# Reading a minibinder interface, one mutation at a time

The binder covers a largely helical surface of an ABM domain-containing protein, where charged and nonpolar side chains lie side by side next to a few strands. This 92-residue minibinder meets it with two helices and a terminal loop. Every structure here is computed rather than measured, and each verdict on binding is a prediction drawn from the modelled interface.

Target sequence: MSVVIELLKFQVDPNRRESFIQQDAEIWTTALAKYPGFLSKEVWINPHNLSEVTFIIRWATREQWKAIFEADLAVIDSKFAQALGDTYQLIESAEYQVRKFPHT

Starting binder: SNSSVKATVLKKTEERMILDVRVRAGDEEYRFTYEFSRENAKQKIREAVKRVYDFLARNGVSEEEELAVLRDLVAQILRHLQEVFGYHFKRR

Co-folded model of the target and the binder:
């Protein structure tokens, strides 16, 4: 089974970007790391667009990622939104499957 | 242990769902109604979670019990939204 990538791209107030990243780590990453199949999360910033933050989340399988109970996700989402208020907006959400050919 | 929440549909149409929410913490109870549509469901879930969280927090409910009650609240809301609108929660 190939690793699955969850891509989330946000537009944030540049003056609140570091706080957004810190709160995401404390609220979202901490919570997601407890679920089976969570592998890693990277945070990307765009040097040409200071309002942009991208999260790259690796899941061991799509099944494990999609097995997370929607109610759990909604509670985490609500706490994060309460902490950050109107300082961020999701502008892109995408899924990728890592494709890797065996080599000798 | 002494905290609980119940969300009940009072009225529904093809476009709207009116939900009665009752939350209890010991001898204290808080009740409100909330109107949902497909378009506002995510924002209304956030608002409902905030109202229940504020009630639990001011009544000294532990963080572990708060999370359990909030999970139960959201599960009930999502079940009703799915039944009435076919709604599914998206992190987006």
């Amino acid at each position: 089974m190939s690793v699955v990538i969850e891509l989330l791209k946000f537009q944030v107030d540049p003056n609140r970007r570091e706080s957004f990243i810190q709160q995401d780590a404390e609220i979202w990453t901490t919570a997601l790391a407890k679920y089976p199949g969570f592998l890693s999360k990277e945070v990307w910033i765009n040097p040409h667009n200071l309002s942009e933050v991208t999260f790259i989340i690796r899941w061991a399988t799509r099944e494990q990622w999609k097995a997370i109970f929607e109610a759990d996700l909604a509670v985490i989402d609500s706490k994060f939104a309460q902490a950050l208020g109107d300082t961020y907006q999701l502008i892109e959400s995408a899924e990728y499957q890592v494709r890797k050919f065996p080599h000798t | 242990s002494n905290s609980s929440v119940k969300a009940t549909v009072l009225k529904k149409t093809e476009e709207r769902m009116i939900l009665d929410v009752r939350v209890r913490a010991g001898d204290e109870e808080y009740r409100f109604t909330y109107e949902f549509s497909r378009e506002n469901a995510k924002q209304k879930i956030r608002e409902a979670v905030k109202r229940v969280y504020d009630f639990l927090a001011r009544n000294g409910v532990s963080e572990e019990e708060e999370l359990a009650v909030l999970r139960d609240l959201v599960a009930q809301i999502l079940r009703h939204l799915q039944e009435v609108f076919g709604y599914h929660f998206k992190r987006r």

Each step makes one mutation in the baseline, the best binder so far.

## Step 1: R46Y

Problem: What happens when R46Y puts an aromatic ring in the binder's first helix?

Solution: The variant is expected to be a weaker binder. A salt bridge with target D77 becomes a hydrogen bond, and other contacts drop away, including binder F89's backbone hydrogen bond to target E70. The lost charge pairing may be part of the cost.

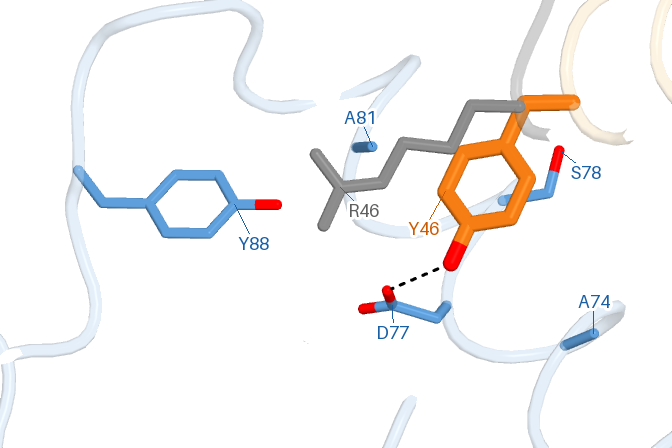
R46Y near target D77, S78 and A81, with the old side chain gray, the new one orange and target residues blue. Here and below, any dashes link polar atoms that lie close in one sampled model; the text goes by what most predictions agree on, which may be fewer bonds.

## Step 2: V74I

Problem: Does V74I, one extra carbon in the second helix, matter?

Solution: Yes, a weaker binder is expected. Isoleucine keeps valine's contacts with target A71 and V75 and adds target A74, but binder L70 loses target V75. The added bulk may disturb neighboring packing.

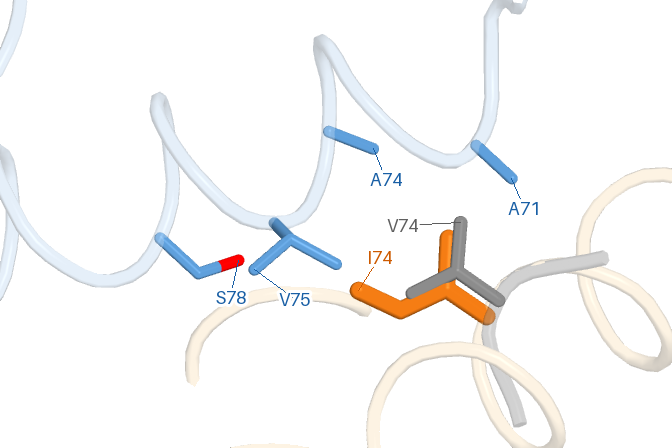
V74I beside target A71, A74 and V75.

## Step 3: L67A

Problem: How does trimming a second-helix leucine with L67A play out?

Solution: Predicted binding is about the same, so the baseline stays. Leucine only grazes target V75, and alanine makes no lasting contact, so there is apparently little to lose.

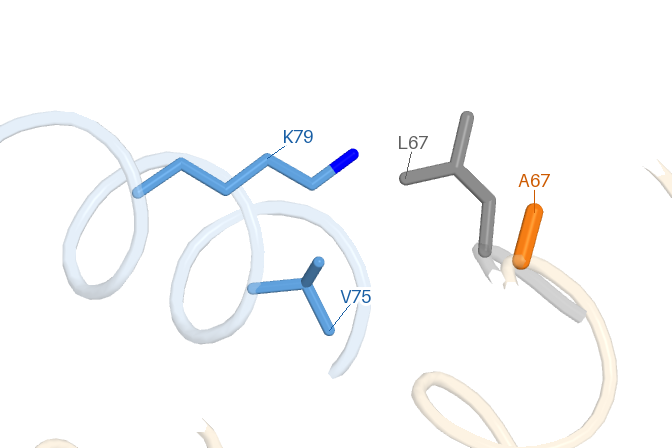
L67A with target V75 and K79.

## Step 4: Y53D

Problem: Y53D trades a first-helix ring for an acid. What follows?

Solution: This design is expected to be a stronger binder and becomes the baseline. Tyrosine has no stable partner on the target, whereas aspartate forms a salt bridge with target K79. Binder E66 now pairs with that lysine too, suggesting that the gain comes from meeting its positive charge.

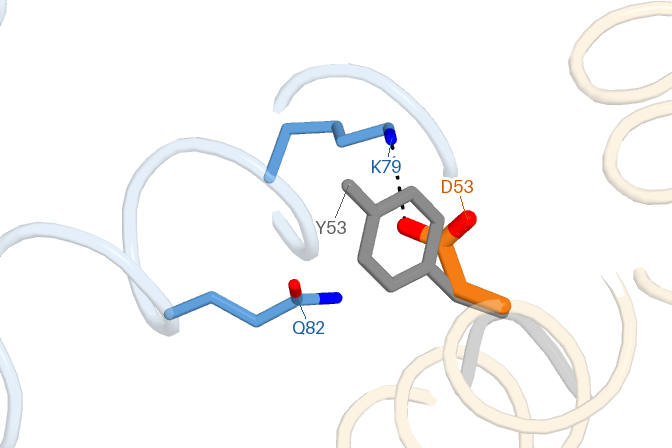
Y53D with target K79 and Q82.

## Step 5: R46K

Problem: R46K swaps one positive side chain for another in the first helix. What should we expect?

Solution: We should expect a weaker binder. Lysine retains the salt bridge with target D77 and the packing against target S78 and A81, so the contacts do not explain the drop.

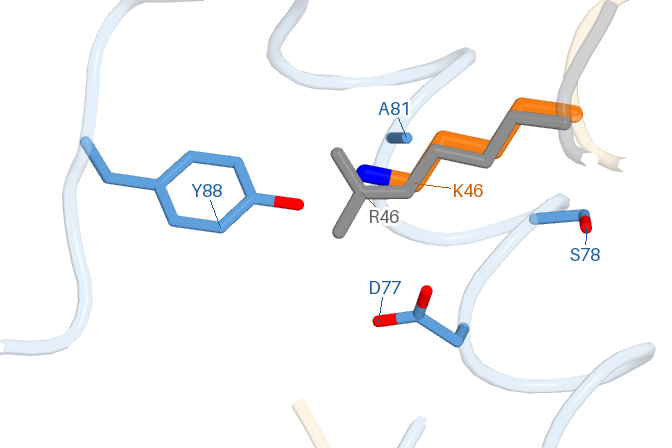
R46K beside target D77, S78 and A81.

## Step 6: R46S

Problem: What about a small polar residue at that position, with R46S?

Solution: Serine is predicted to make a weaker binder. It gains hydrogen bonds to target S78 and Q82, but gives up the salt bridge to target D77 and the contact with target A81. The new bonds apparently cannot compensate.

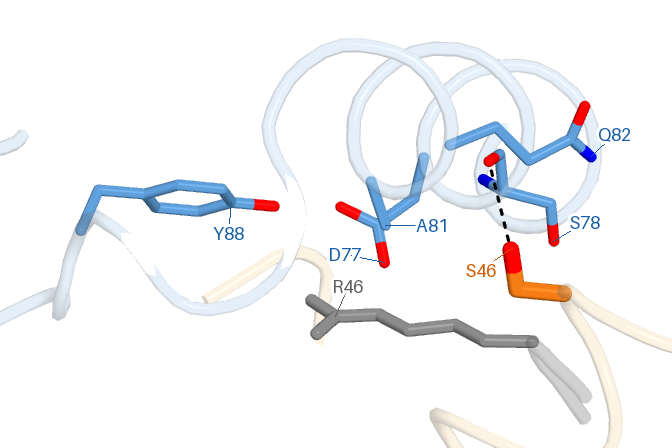
R46S among target D77, S78, A81 and Q82.

## Step 7: R71E

Problem: How does a charge reversal in the second helix, R71E, fare?

Solution: The result is expected to be a much weaker binder. Arginine forms a salt bridge with target D72, while glutamate sets one negative charge beside another. Attraction probably turns into repulsion.

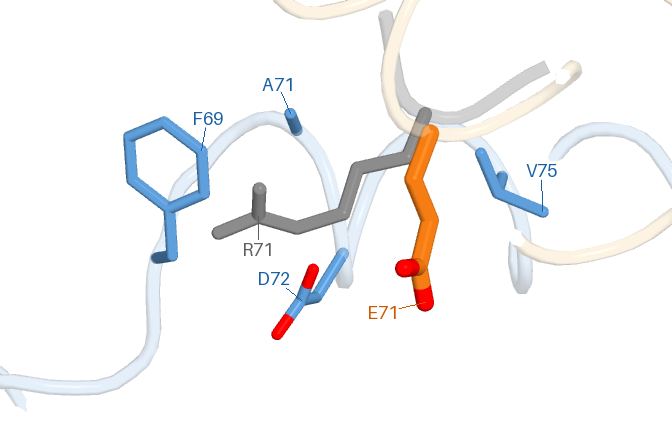
R71E near target A71, D72 and V75.

## Step 8: F89I

Problem: F89I replaces a ring in the terminal loop with a branched side chain. Does binding shift?

Solution: A comparable binder is expected, and the baseline keeps phenylalanine. The ring rests against target E70, L73, A74 and D77, whereas isoleucine just brushes that glutamate. The contacts leave unexplained why so much packing is dispensable.

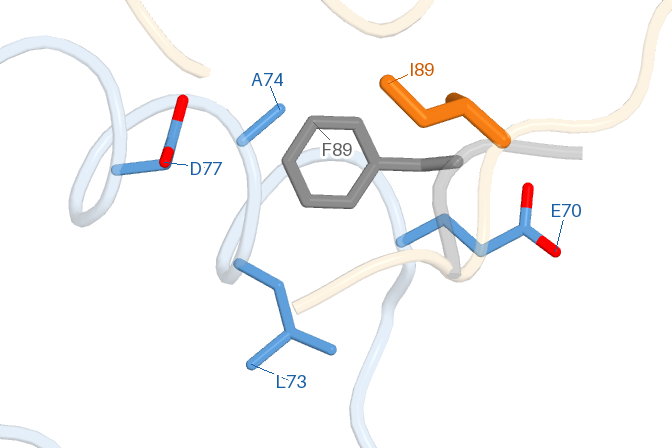
F89I with target E70, L73, A74 and D77.

## Step 9: R92Q

Problem: What does R92Q, a neutral side chain at the binder's tip, do?

Solution: It yields what is expected to be a stronger binder, and joins Y53D in the baseline. Arginine hardly reaches target S93, while glutamine lies against target L90. Binder H88 also gains a hydrogen bond to target E70, and binder R91 meets target L8, though near the positive target K41. The loop as a whole may be better seated.

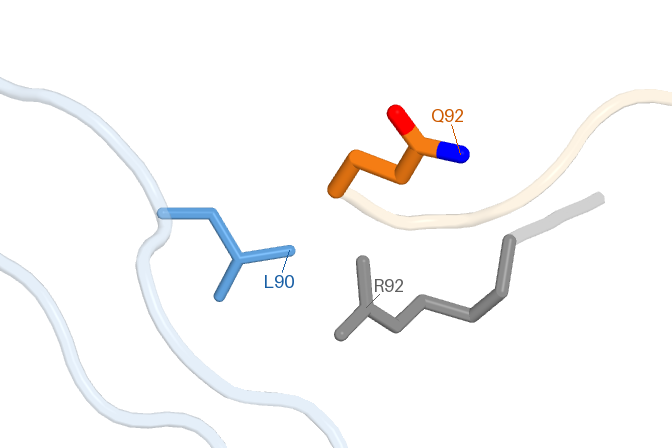
R92Q near target L90, with the old binder laid onto the new pose.

## Step 10: L78Y

Problem: Where does L78Y, a larger and more polar residue in the second helix, leave us?

Solution: With a far weaker binder, by prediction. Leucine sits against target E70 and A71. Tyrosine touches target A74 instead, and binder F89 loses its backbone hydrogen bond to target E70. The ring probably fits poorly in leucine's space.

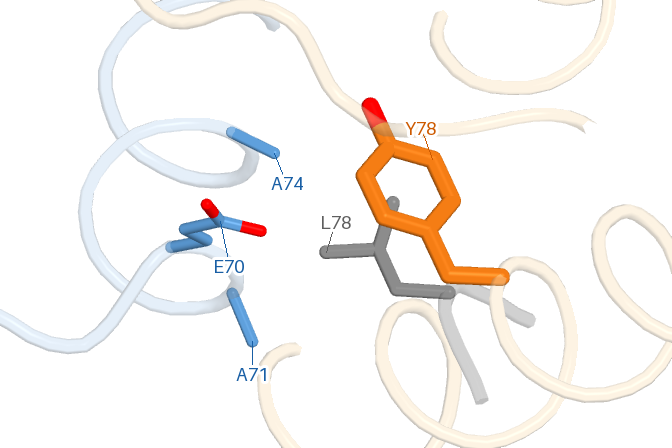
L78Y beside target E70, A71 and A74.

## Step 11: R46E

Problem: Suppose R46E reverses a charge in the first helix. What then?

Solution: The mutant is expected to be a weaker binder. Packing against target S78 and A81 survives, and a backbone hydrogen bond to target Q82 appears, but target D77 now faces a like charge that probably repels it. Binder H88 and F89 also lose their hydrogen bonds to target E70.

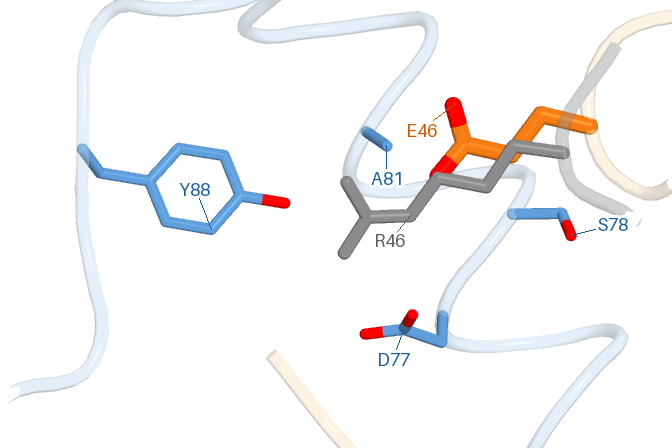
R46E near target D77, S78 and A81.

## Step 12: R91F

Problem: How does the loop respond when R91F exchanges a charge for a nonpolar ring?

Solution: The prediction is a weaker binder. Phenylalanine avoids arginine's like-charge encounter with target K41, but leaves target L8 and W28 for target L73, A74 and D77. Binder F89 loses its hold on target E70 and L73, so the two rings may compete for one patch.

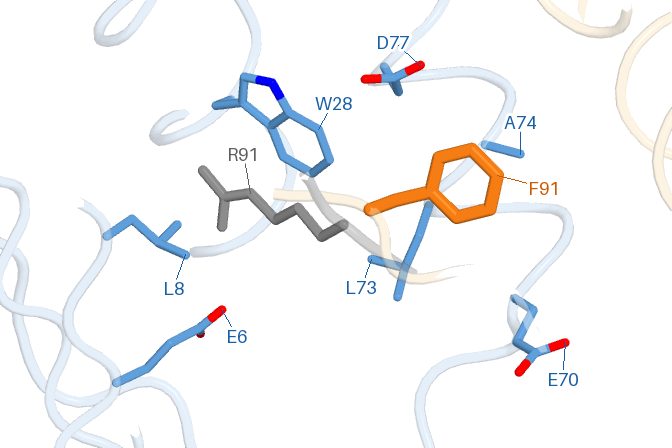
R91F with target L8, W28, L73, A74 and D77.

## Step 13: R46K

Problem: What does R46K do now that the baseline carries R92Q?

Solution: Here it is expected to give a much weaker binder. Lysine again keeps arginine's local contacts, but this time the hydrogen bonds from binder H88 and F89 to target E70 disappear. Those distant losses may account for the larger penalty.

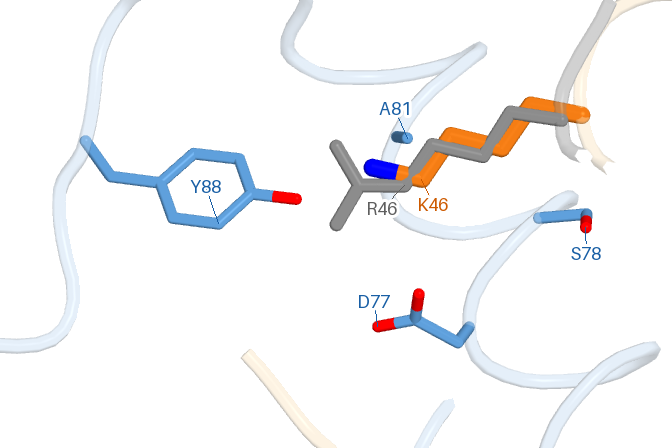
R46K with target D77, S78 and A81.

## Step 14: V74A

Problem: V74A shortens a side chain in the second helix. What is the effect?

Solution: A stronger binder is expected, and the mutation enters the baseline. Alanine still touches target A71 but no longer reaches target V75. Read alongside V74I, this suggests that a small residue lets the helices settle together, even with less contact of its own.

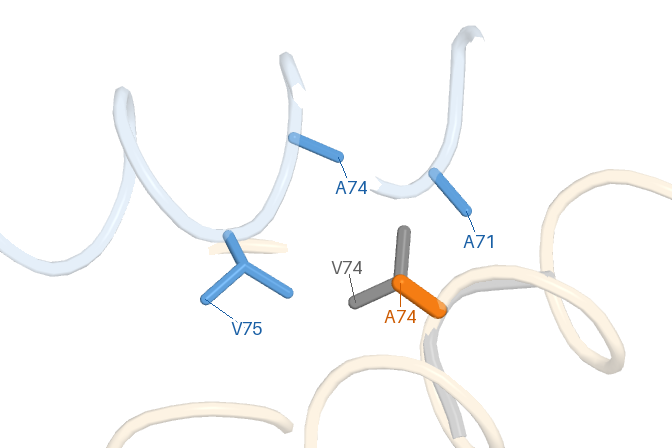
V74A beside target A71, A74 and V75.

## Step 15: E47A

Problem: Does removing a first-helix acid with E47A change anything?

Solution: Expected binding holds roughly level, and the baseline stands. Neither side chain engages the target consistently, which probably explains the indifference.

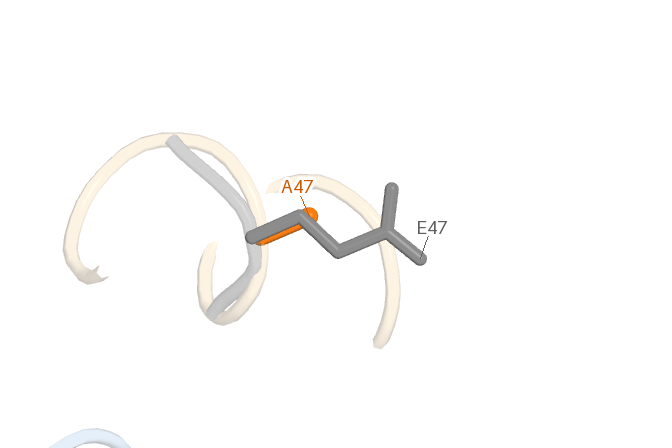
E47A, with no target residue close enough to be drawn.

## Step 16: L67N

Problem: What comes of L67N, a polar amide in the second helix?

Solution: It is expected to be a similar binder and is not kept. Leucine's glancing contact with target K79 becomes a hydrogen bond. That may add little because binder D53 and E66 already pair with this lysine.

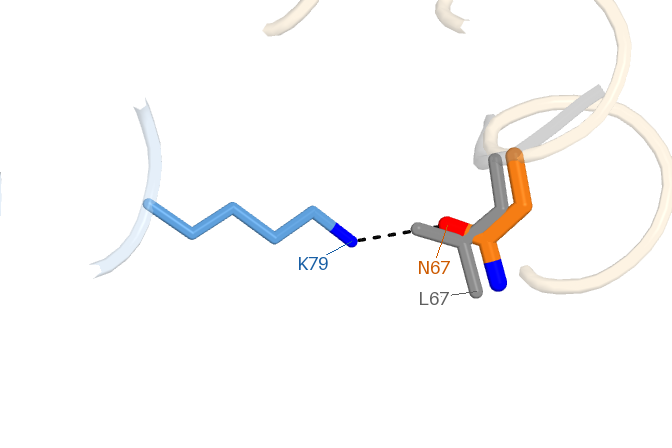
L67N near target K79.

## The best design

The best design carries Y53D, V74A and R92Q, and is expected to be a much stronger binder than the start, with a confidently modelled interface.

Final binder: SNSSVKATVLKKTEERMILDVRVRAGDEEYRFTYEFSRENAKQKIREAVKRVDDFLARNGVSEEEELAVLRDLAAQILRHLQEVFGYHFKRQ

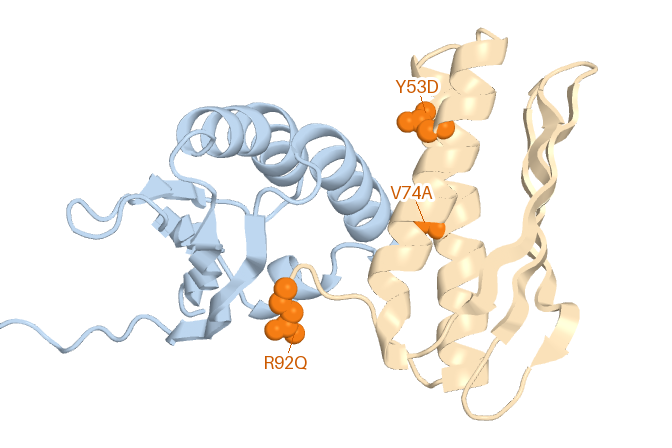
The final complex, with the target pale blue, the binder pale orange and side chains that differ from the start as orange spheres.

## What this target wants

The predictions favor opposite charges along the target's helix: binder R46 against target D77, binder R71 against target D72, and binder D53 and E66 around target K79. They disfavor glutamate at binder positions 46 and 71, and at 46 even lysine falls short of arginine.

Between these charges, they favor compact nonpolar packing, with alanine at binder position 74 and leucine at 78, both against target A71. The larger side chains tried at either position weaken predicted binding.

In the binder's loop, they favor glutamine over arginine at 92, and arginine over phenylalanine at 91, where the final model adds a salt bridge to target D24. The loop's hydrogen bonds to target E70 seem worth preserving, since several poorer variants lose them. Binder positions 47, 67 and 89 tolerate the substitutions tried.